# Editing a nanobody against a DUF5659 domain-containing protein

The site on this DUF5659 domain-containing protein posed a mixed chemical problem. Exposed backbone at a helix end and the adjoining loop needed hydrogen-bond partners, neighbouring hydrophobic side chains offered packing surface, and charges of both signs lined the edges. Every statement about binding here derives from predicted structures, not from measurement.

Target sequence: MQAENSDYDNGYFTSSELSLCAALITLGFPLYSLDKTNPQKAVFVFKYTPDLDKTIEEFWSKQLRIEPISFFEAQRFVKSRIYGG

Starting nanobody (VHH): EVQLVESGGGLVQPGGSLRLSCAASGRTFDVPIMGWFRQAPGQEREFVALINTLIGTADYSDSAKGRFTISRDNAKNTVYLQMNSLKPEDTGVYFCAALVGYRGTPAYWGQGTQVTVSS

The two are predicted to dock like this:
Amino acid sequence: MQAENSDYDNGYFTSSELSLCAALITLGFPLYSLDKTNPQKAVFVFKYTPDLDKTIEEFWSKQLRIEPISFFEAQRFVKSRIYGG
Amino acid sequence: EVQLVESGGGLVQPGGSLRLSCAASGRTFDVPIMGWFRQAPGQEREFVALINTLIGTADYSDSAKGRFTISRDNAKNTVYLQMNSLKPEDTGVYFCAALVGYRGTPAYWGQGTQVTVSS
């Protein structure tokens, strides 16, 4: 699952998995940009950091623990960036 | 590169209030977590408060909960720490910090602003 909508490219991690992106934003990983050139598939671009790979692994293995109100706010942020201005 | 400039420190009586400011400049979107640490003489720096500048959620140390409020103004790239009900134990140098992730160590520090709570 992680490789289908996600990629590592020259110091960046990209993903269109919106729940993963919200989790990364909740935990404060740097969001570098949002690529919406494909209107059907928004791509979030995160700058690579040393903890990124471990966090992604924890997310997919259902071991990641994050504060739920913060995660909800991050999901709202992600939707706002995709559909808003 | 990110630069952080604190202001707002000073001398205040117990029970008083202060508002600290931290203006950030440079590549600030590289460090979405900002906040405050403090250091009393002879002690290590300790966490006070952090804010996720993208989504506005905050985290506080046990000693800060209920008395301190961290907030942000993204248009000015500035975070604030409102400190109420100050105690002599709050005395120290308050440093603004910018972090990559809550699990990371601070990547950037300000020079610090002195807060003294004394009768």

Numbering is sequential along each chain. Initially, the binder's CDR1 lay against target G28, P30, Y32 and K47. CDR2 hydrogen-bonded to the backbone of target I25 and T26 and covered the helix bearing F77. CDR3 paired with the backbone of target L27 and G28 and formed a salt bridge with E58. Each design was made from the current lead, at first the starting nanobody, and all edits refer to the binder.

## F29Q, P32A, G101L and G104M

The binder bearing F29Q, P32A, G101L and G104M was predicted to underperform the current lead by a wide margin. No reliable pose emerged. The edits removed rings that had rested on target Y32, G28 and P30, and added bulk where binder G101 had bonded to the backbone of target G28. Any of these could have been responsible.

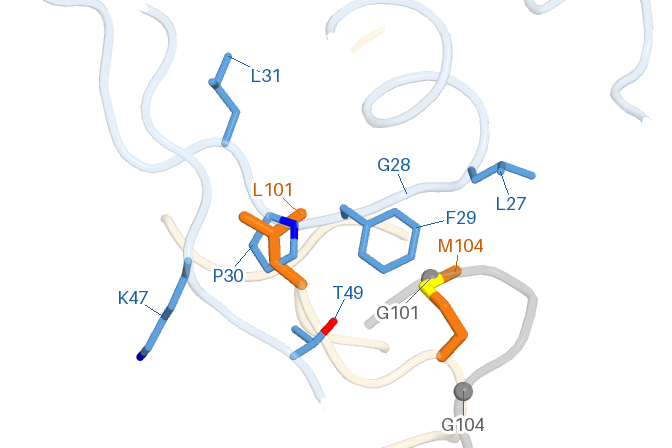
G104M and G101L overlaid on the earlier pose near target L27–L31, with old side chains gray, new ones orange and target residues blue. The close-ups each come from a single predicted structure, whose polar contacts are dashed; some don't hold up in repeat predictions, and the text doesn't count them.

## D30E and V100Y

With D30E and V100Y, predicted binding went up, and this design became the current lead. The longer acid kept the salt bridge to target K47, while binder Y100 retained contact with target T49 but not P30. Binder G101 lost its backbone bond, but binder F29 reached target K47, and binder R103 gained contacts with target D51 and T55. These additions may have outweighed the losses.

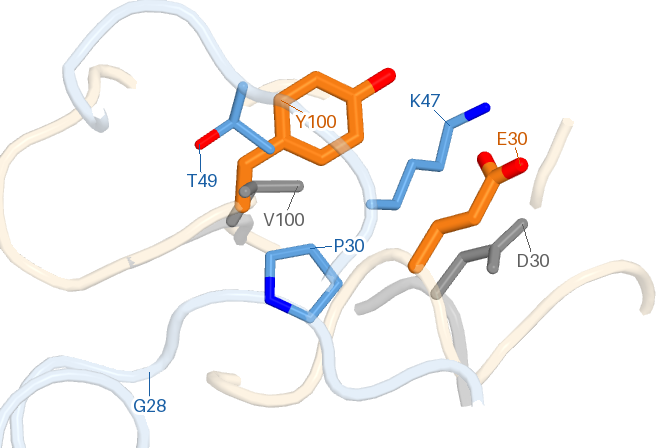
V100Y and D30E with target G28, P30, K47 and T49.

## E30I and Y100K

The binder bearing E30I and Y100K was predicted to engage the target less tightly than the current lead. Binder I30 made a backbone bond to target L31 but could not pair with the charge of K47. Binder K100 left target T49 and only grazed G28. Losing both the salt bridge and the ring's packing plausibly explained the decline.

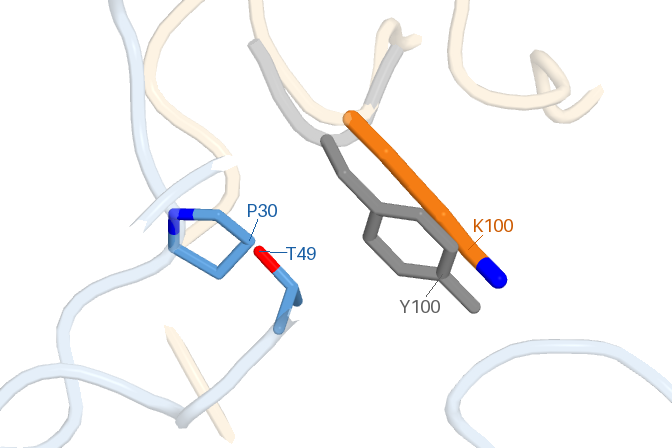
Y100K beside target P30 and T49.

## L54Y and Y100V

When L54Y and Y100V were introduced, the modelled complex was tighter, and it became the current lead. Binder L54 had touched only target F77; tyrosine spread across I25, L31 and F77 and hydrogen-bonded to the L31 backbone, suiting a greasy patch with a polar edge. The restored valine regained target P30, and binder G101 recovered its bond to target G28. Either edit could have supplied the gain.

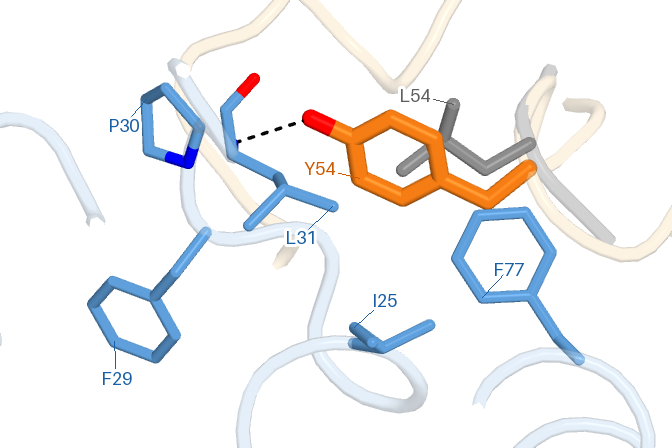
L54Y among target I25, L31 and F77.

## E30D, Y54L, Y102R and T105E

The design carrying E30D, Y54L, Y102R and T105E fell far behind the current lead in predicted binding. Binder D30 formed a salt bridge with target K47, but L54 gave up the tyrosine's contacts with target L31. Binder R102 reached target E58 and D51 while losing the backbone bond to L27, and position 105 stayed out of contact. New salt bridges apparently did not offset the lost backbone bonds.

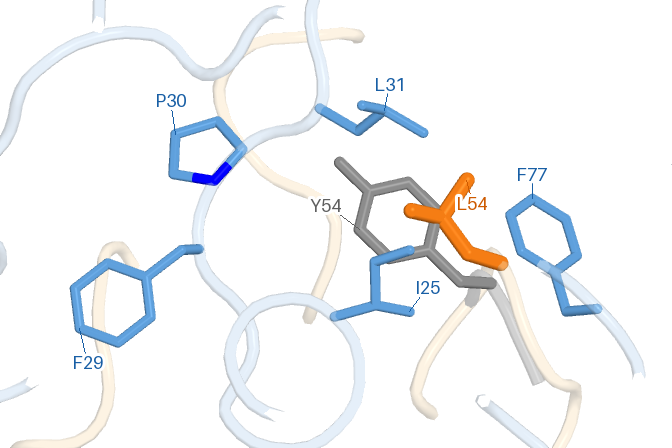
Y54L with target I25, L31 and F77.

## F29Y and I33L

Predicted binding went down with F29Y and I33L. Binder Y29 still lay against target Y32 but no longer against K47, and binder L33 met target G28 as isoleucine had. The added hydroxyl or the shifted branch may have disturbed a close fit.

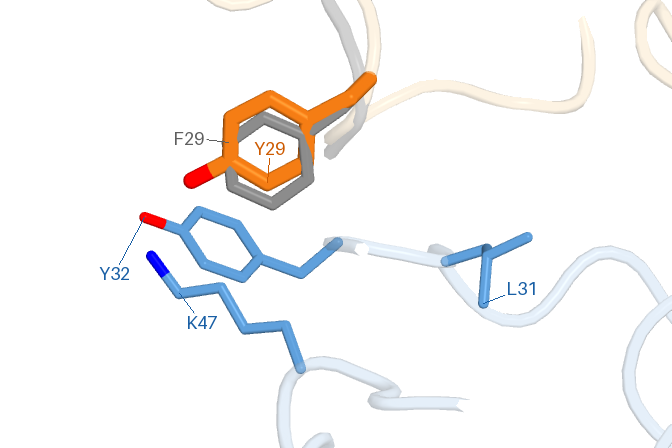
F29Y beside target L31, Y32 and K47.

## F29V and G104K

The binder bearing F29V and G104K was expected to hold the target much less tightly than the current lead. Valine, probably too short, lost the phenylalanine's packing against target Y32 and K47. Binder K104 found no stable partner, although the glycine had skimmed the acidic target D51.

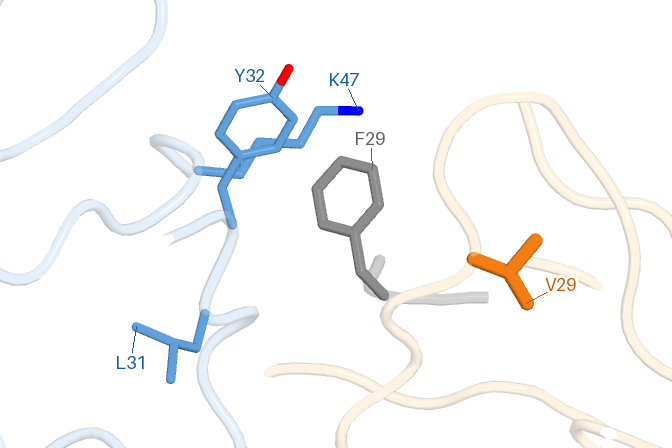
F29V with target L31, Y32 and K47.

## Y54K and Y102H

Once Y54K and Y102H were introduced, the predicted complex was far weaker and had no dependable pose. Lysine brought a charge to the hydrophobic patch of target I25, L31 and F77, where burial would likely be costly. Histidine offered a smaller, more polar ring where tyrosine had leaned on target L27.

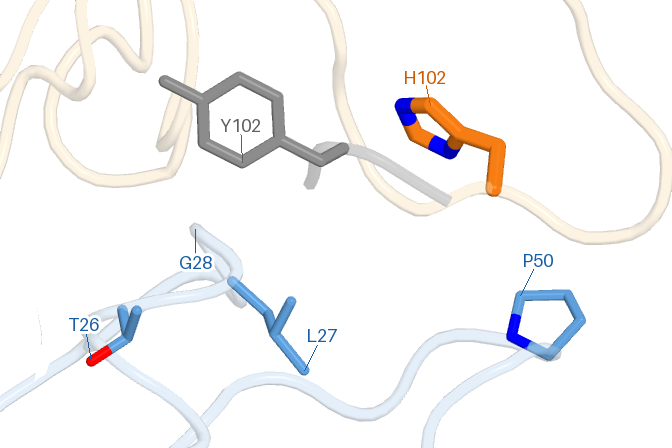
Y102H placed on the earlier pose near target T26, L27, G28 and P50.

## E30I and I33N

The E30I and I33N design was computed to perform far below the current lead. Its placement was unresolved. Binder E30 had only brushed target P30 and K47 in this lead, whereas I33 had sat against target G28. Asparagine may have been too polar for that close contact, although its effect was not isolated.

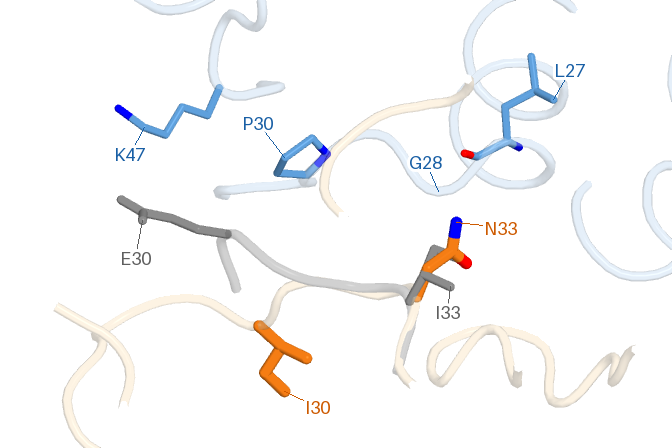
E30I and I33N superposed on the earlier pose with target L27, G28, P30 and K47.

## F29M and R103K

With F29M and R103K, predicted binding dropped sharply. Methionine left target Y32 and K47 and made only glancing contact with L31 and R81. Lysine kept the positive charge but reproduced neither arginine's hydrogen bond to target T55 nor its salt bridge to E58. Binder Y102 also lost its backbone bond to target L27, suggesting a wider displacement.

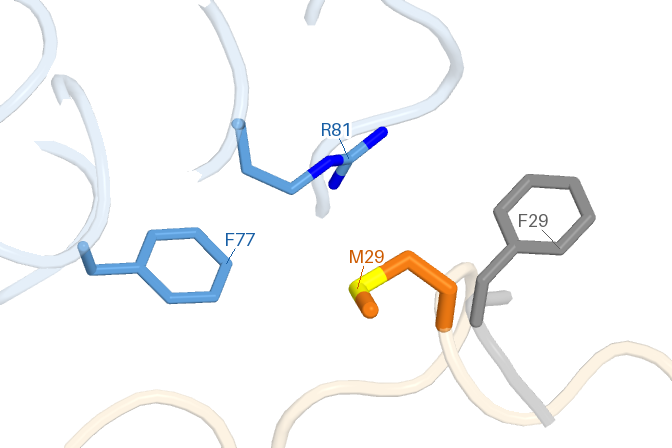
F29M near target F77 and R81, with the old binder laid onto the new pose.

## F29N and I33T

The binder bearing F29N and I33T engaged the target far less tightly in the model. Binder N29 scarcely reached target L31 and Y32, and binder T33 scarcely reached target G28. CDR3 lost its backbone bonds to target L27 and G28 as well, so the larger hydrophobic residues of CDR1 may have helped seat the neighbouring loop.

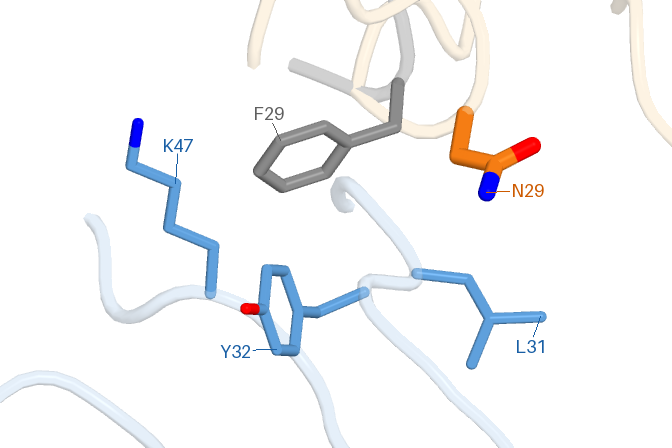
F29N near target L31, Y32 and K47.

## Y54L, L99K, Y102I and G104A

When Y54L, L99K, Y102I and G104A were introduced, the predicted complex was tighter, and this design took over as the current lead. Binder L54 covered target I25, L31 and F77 without the tyrosine's hydrogen bond. Binder I102 kept the backbone bond to target L27 while its side chain moved from L27 to target F29 and D51. Binder R103 gained a salt bridge to target D51, and T57 gained contact with target E73. Binder K99 and A104 made no lasting contact. A better-seated CDR3 was a plausible cause, but no single edit could be credited.

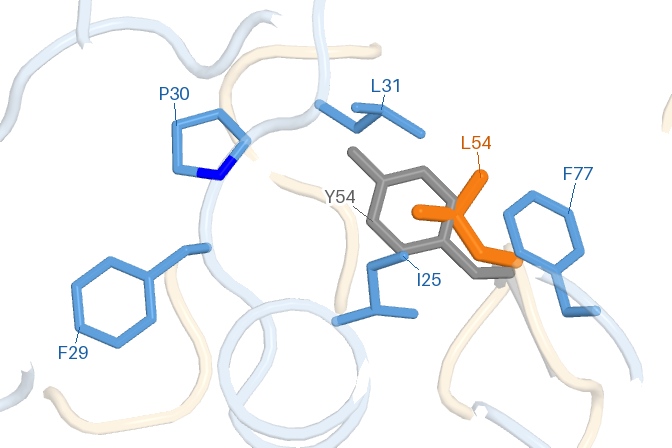
Y54L against target I25, L31 and F77.

## R27D, T57N, G101Q and I102Y

The binder bearing R27D, T57N, G101Q and I102Y greatly underperformed the current lead in the prediction. Binder D27 removed a like-charge approach to target K47 without pairing with it, and N57 hydrogen-bonded to target S70 but left E73. Binder Q101 exchanged the backbone bond to target G28 for contacts with target F29 and D51. Binder Y102 returned to target L27, and R103 switched from target D51 to E58. The new polar contacts seemingly could not replace the earlier arrangement.

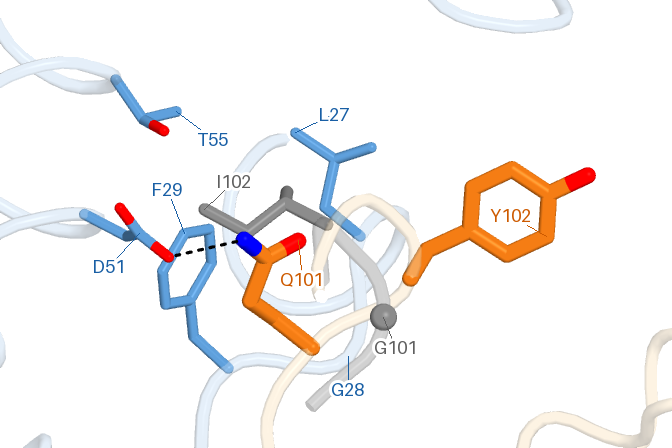
I102Y and G101Q with target L27, G28, F29, D51 and T55.

## N52H, I55H, G101N and R103M

With N52H, I55H, G101N and R103M, expected binding fell steeply, and no credible pose remained. The edits replaced the binder's partners for the target backbone at I25, T26 and G28, its aliphatic cover over target A74 and F77, and its charge opposite target D51. Their separate costs could not be determined.

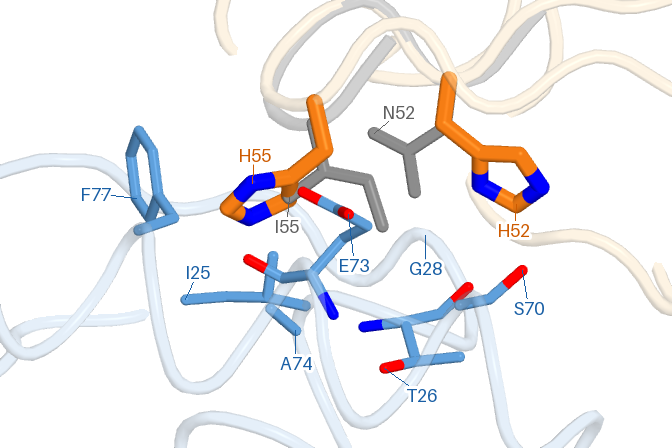
I55H and N52H overlaid on the earlier pose near target I25, T26, G28, A74 and F77.

## R27K and P32K

The binder bearing R27K and P32K was predicted to engage far less tightly than the current lead, with no settled orientation. Position 27 remained positive near target K47. Position 32 traded a compact ring on target G28 and P30 for a long, charged chain, which seemed the more disruptive change.

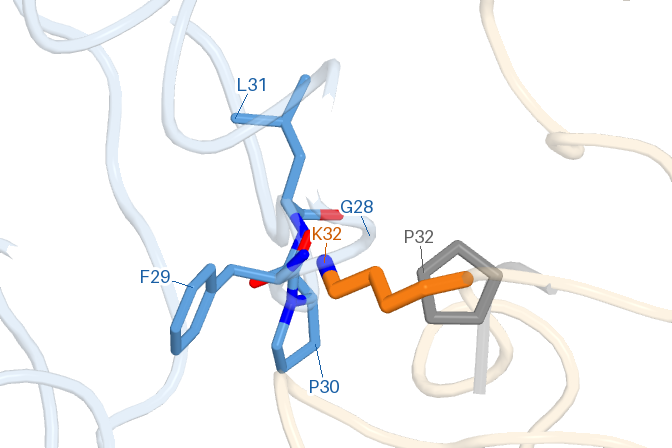
P32K placed on the earlier pose beside target G28, F29, P30 and L31.

## F29S, N52Y, T57H and I102H

After F29S, N52Y, T57H and I102H were introduced, the computed complex was much weaker and its geometry uncertain. Serine removed the ring lying on target Y32 and K47, and tyrosine replaced the small amide bonded to target I25 and T26. Histidines took over the contacts with target S70 and E73 and with target F29 and D51, possibly fitting neither surface.

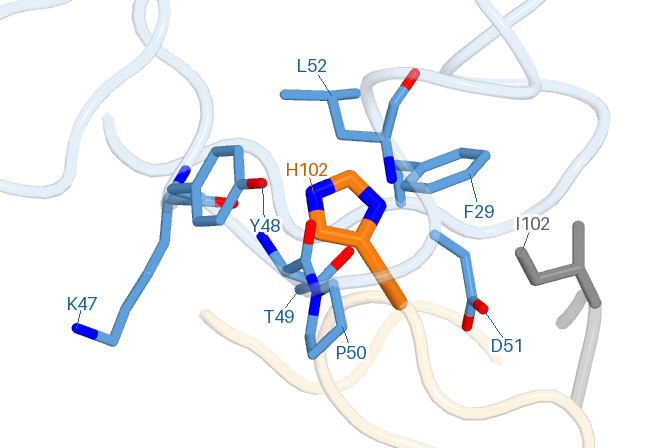
I102H superposed on the earlier pose near target F29, P50 and D51.

## P32L and G101F

The design with P32L and G101F was predicted to do far worse than the current lead and yielded no trustworthy pose. Both edits added hydrophobic bulk where the binder had closely approached target G28. As with earlier replacements at these positions, the backbone shapes favored by proline and glycine may have been lost.

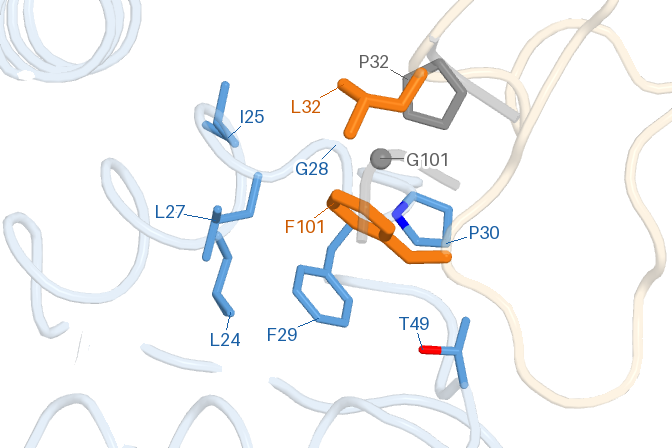
G101F and P32L overlaid on the earlier pose around target L27, G28, F29 and P30.

## L54K and V100I

With L54K and V100I, predicted binding declined severely, leaving no well-defined pose. Binder V100 had only grazed target G28 and F29, and isoleucine was a modest enlargement. Lysine again replaced a residue covering target I25, L31 and F77, making an unpaired charge the likelier cause.

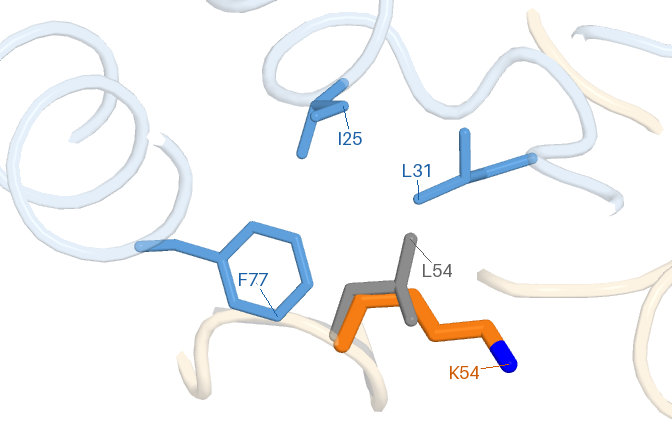
L54K placed on the earlier pose among target I25, L31 and F77.

## The resulting complex

The best design overall carried D30E, L99K, Y102I and G104A relative to the start. Its predicted binding was far better than that of the starting nanobody, although confidence in the interface was only moderate.

Final sequence: EVQLVESGGGLVQPGGSLRLSCAASGRTFEVPIMGWFRQAPGQEREFVALINTLIGTADYSDSAKGRFTISRDNAKNTVYLQMNSLKPEDTGVYFCAAKVGIRATPAYWGQGTQVTVSS

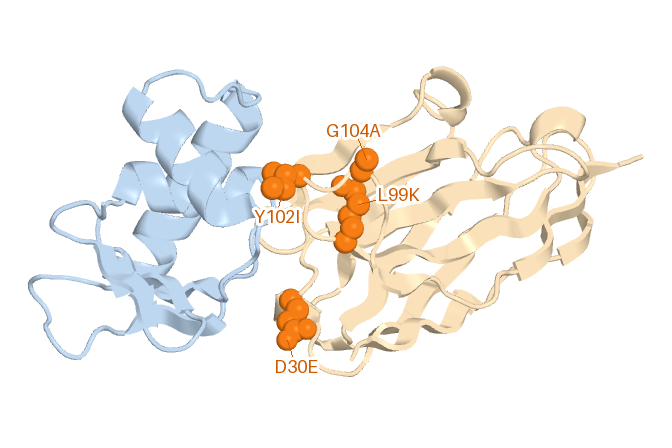
The whole final complex, with the target pale blue, the binder pale orange and side chains differing from the start as orange spheres.

## What the target required

The predictions favored close pairing with the target backbone from I25 to G28, supplied by binder N52, G101 and the main chain at position 102, with P32 and I33 packed alongside. Around this core they favored binder F29 on target Y32 and K47, leucine or tyrosine at binder position 54 on target I25, L31 and F77, and binder I55 and T57 along the helix from target S70 to F77. The best design placed binder I102 against target F29, an acid at binder position 30 near target K47, and binder R103 opposite target D51.

On the binder, the predictions disfavored lysine at 54, any side chain tried at 101, long side chains at 104, arginine or histidine at 102, and every tested replacement of F29, P32, I33, N52 or R103. Because edits always came in groups, these preferences remained inferences, best supported where they recurred.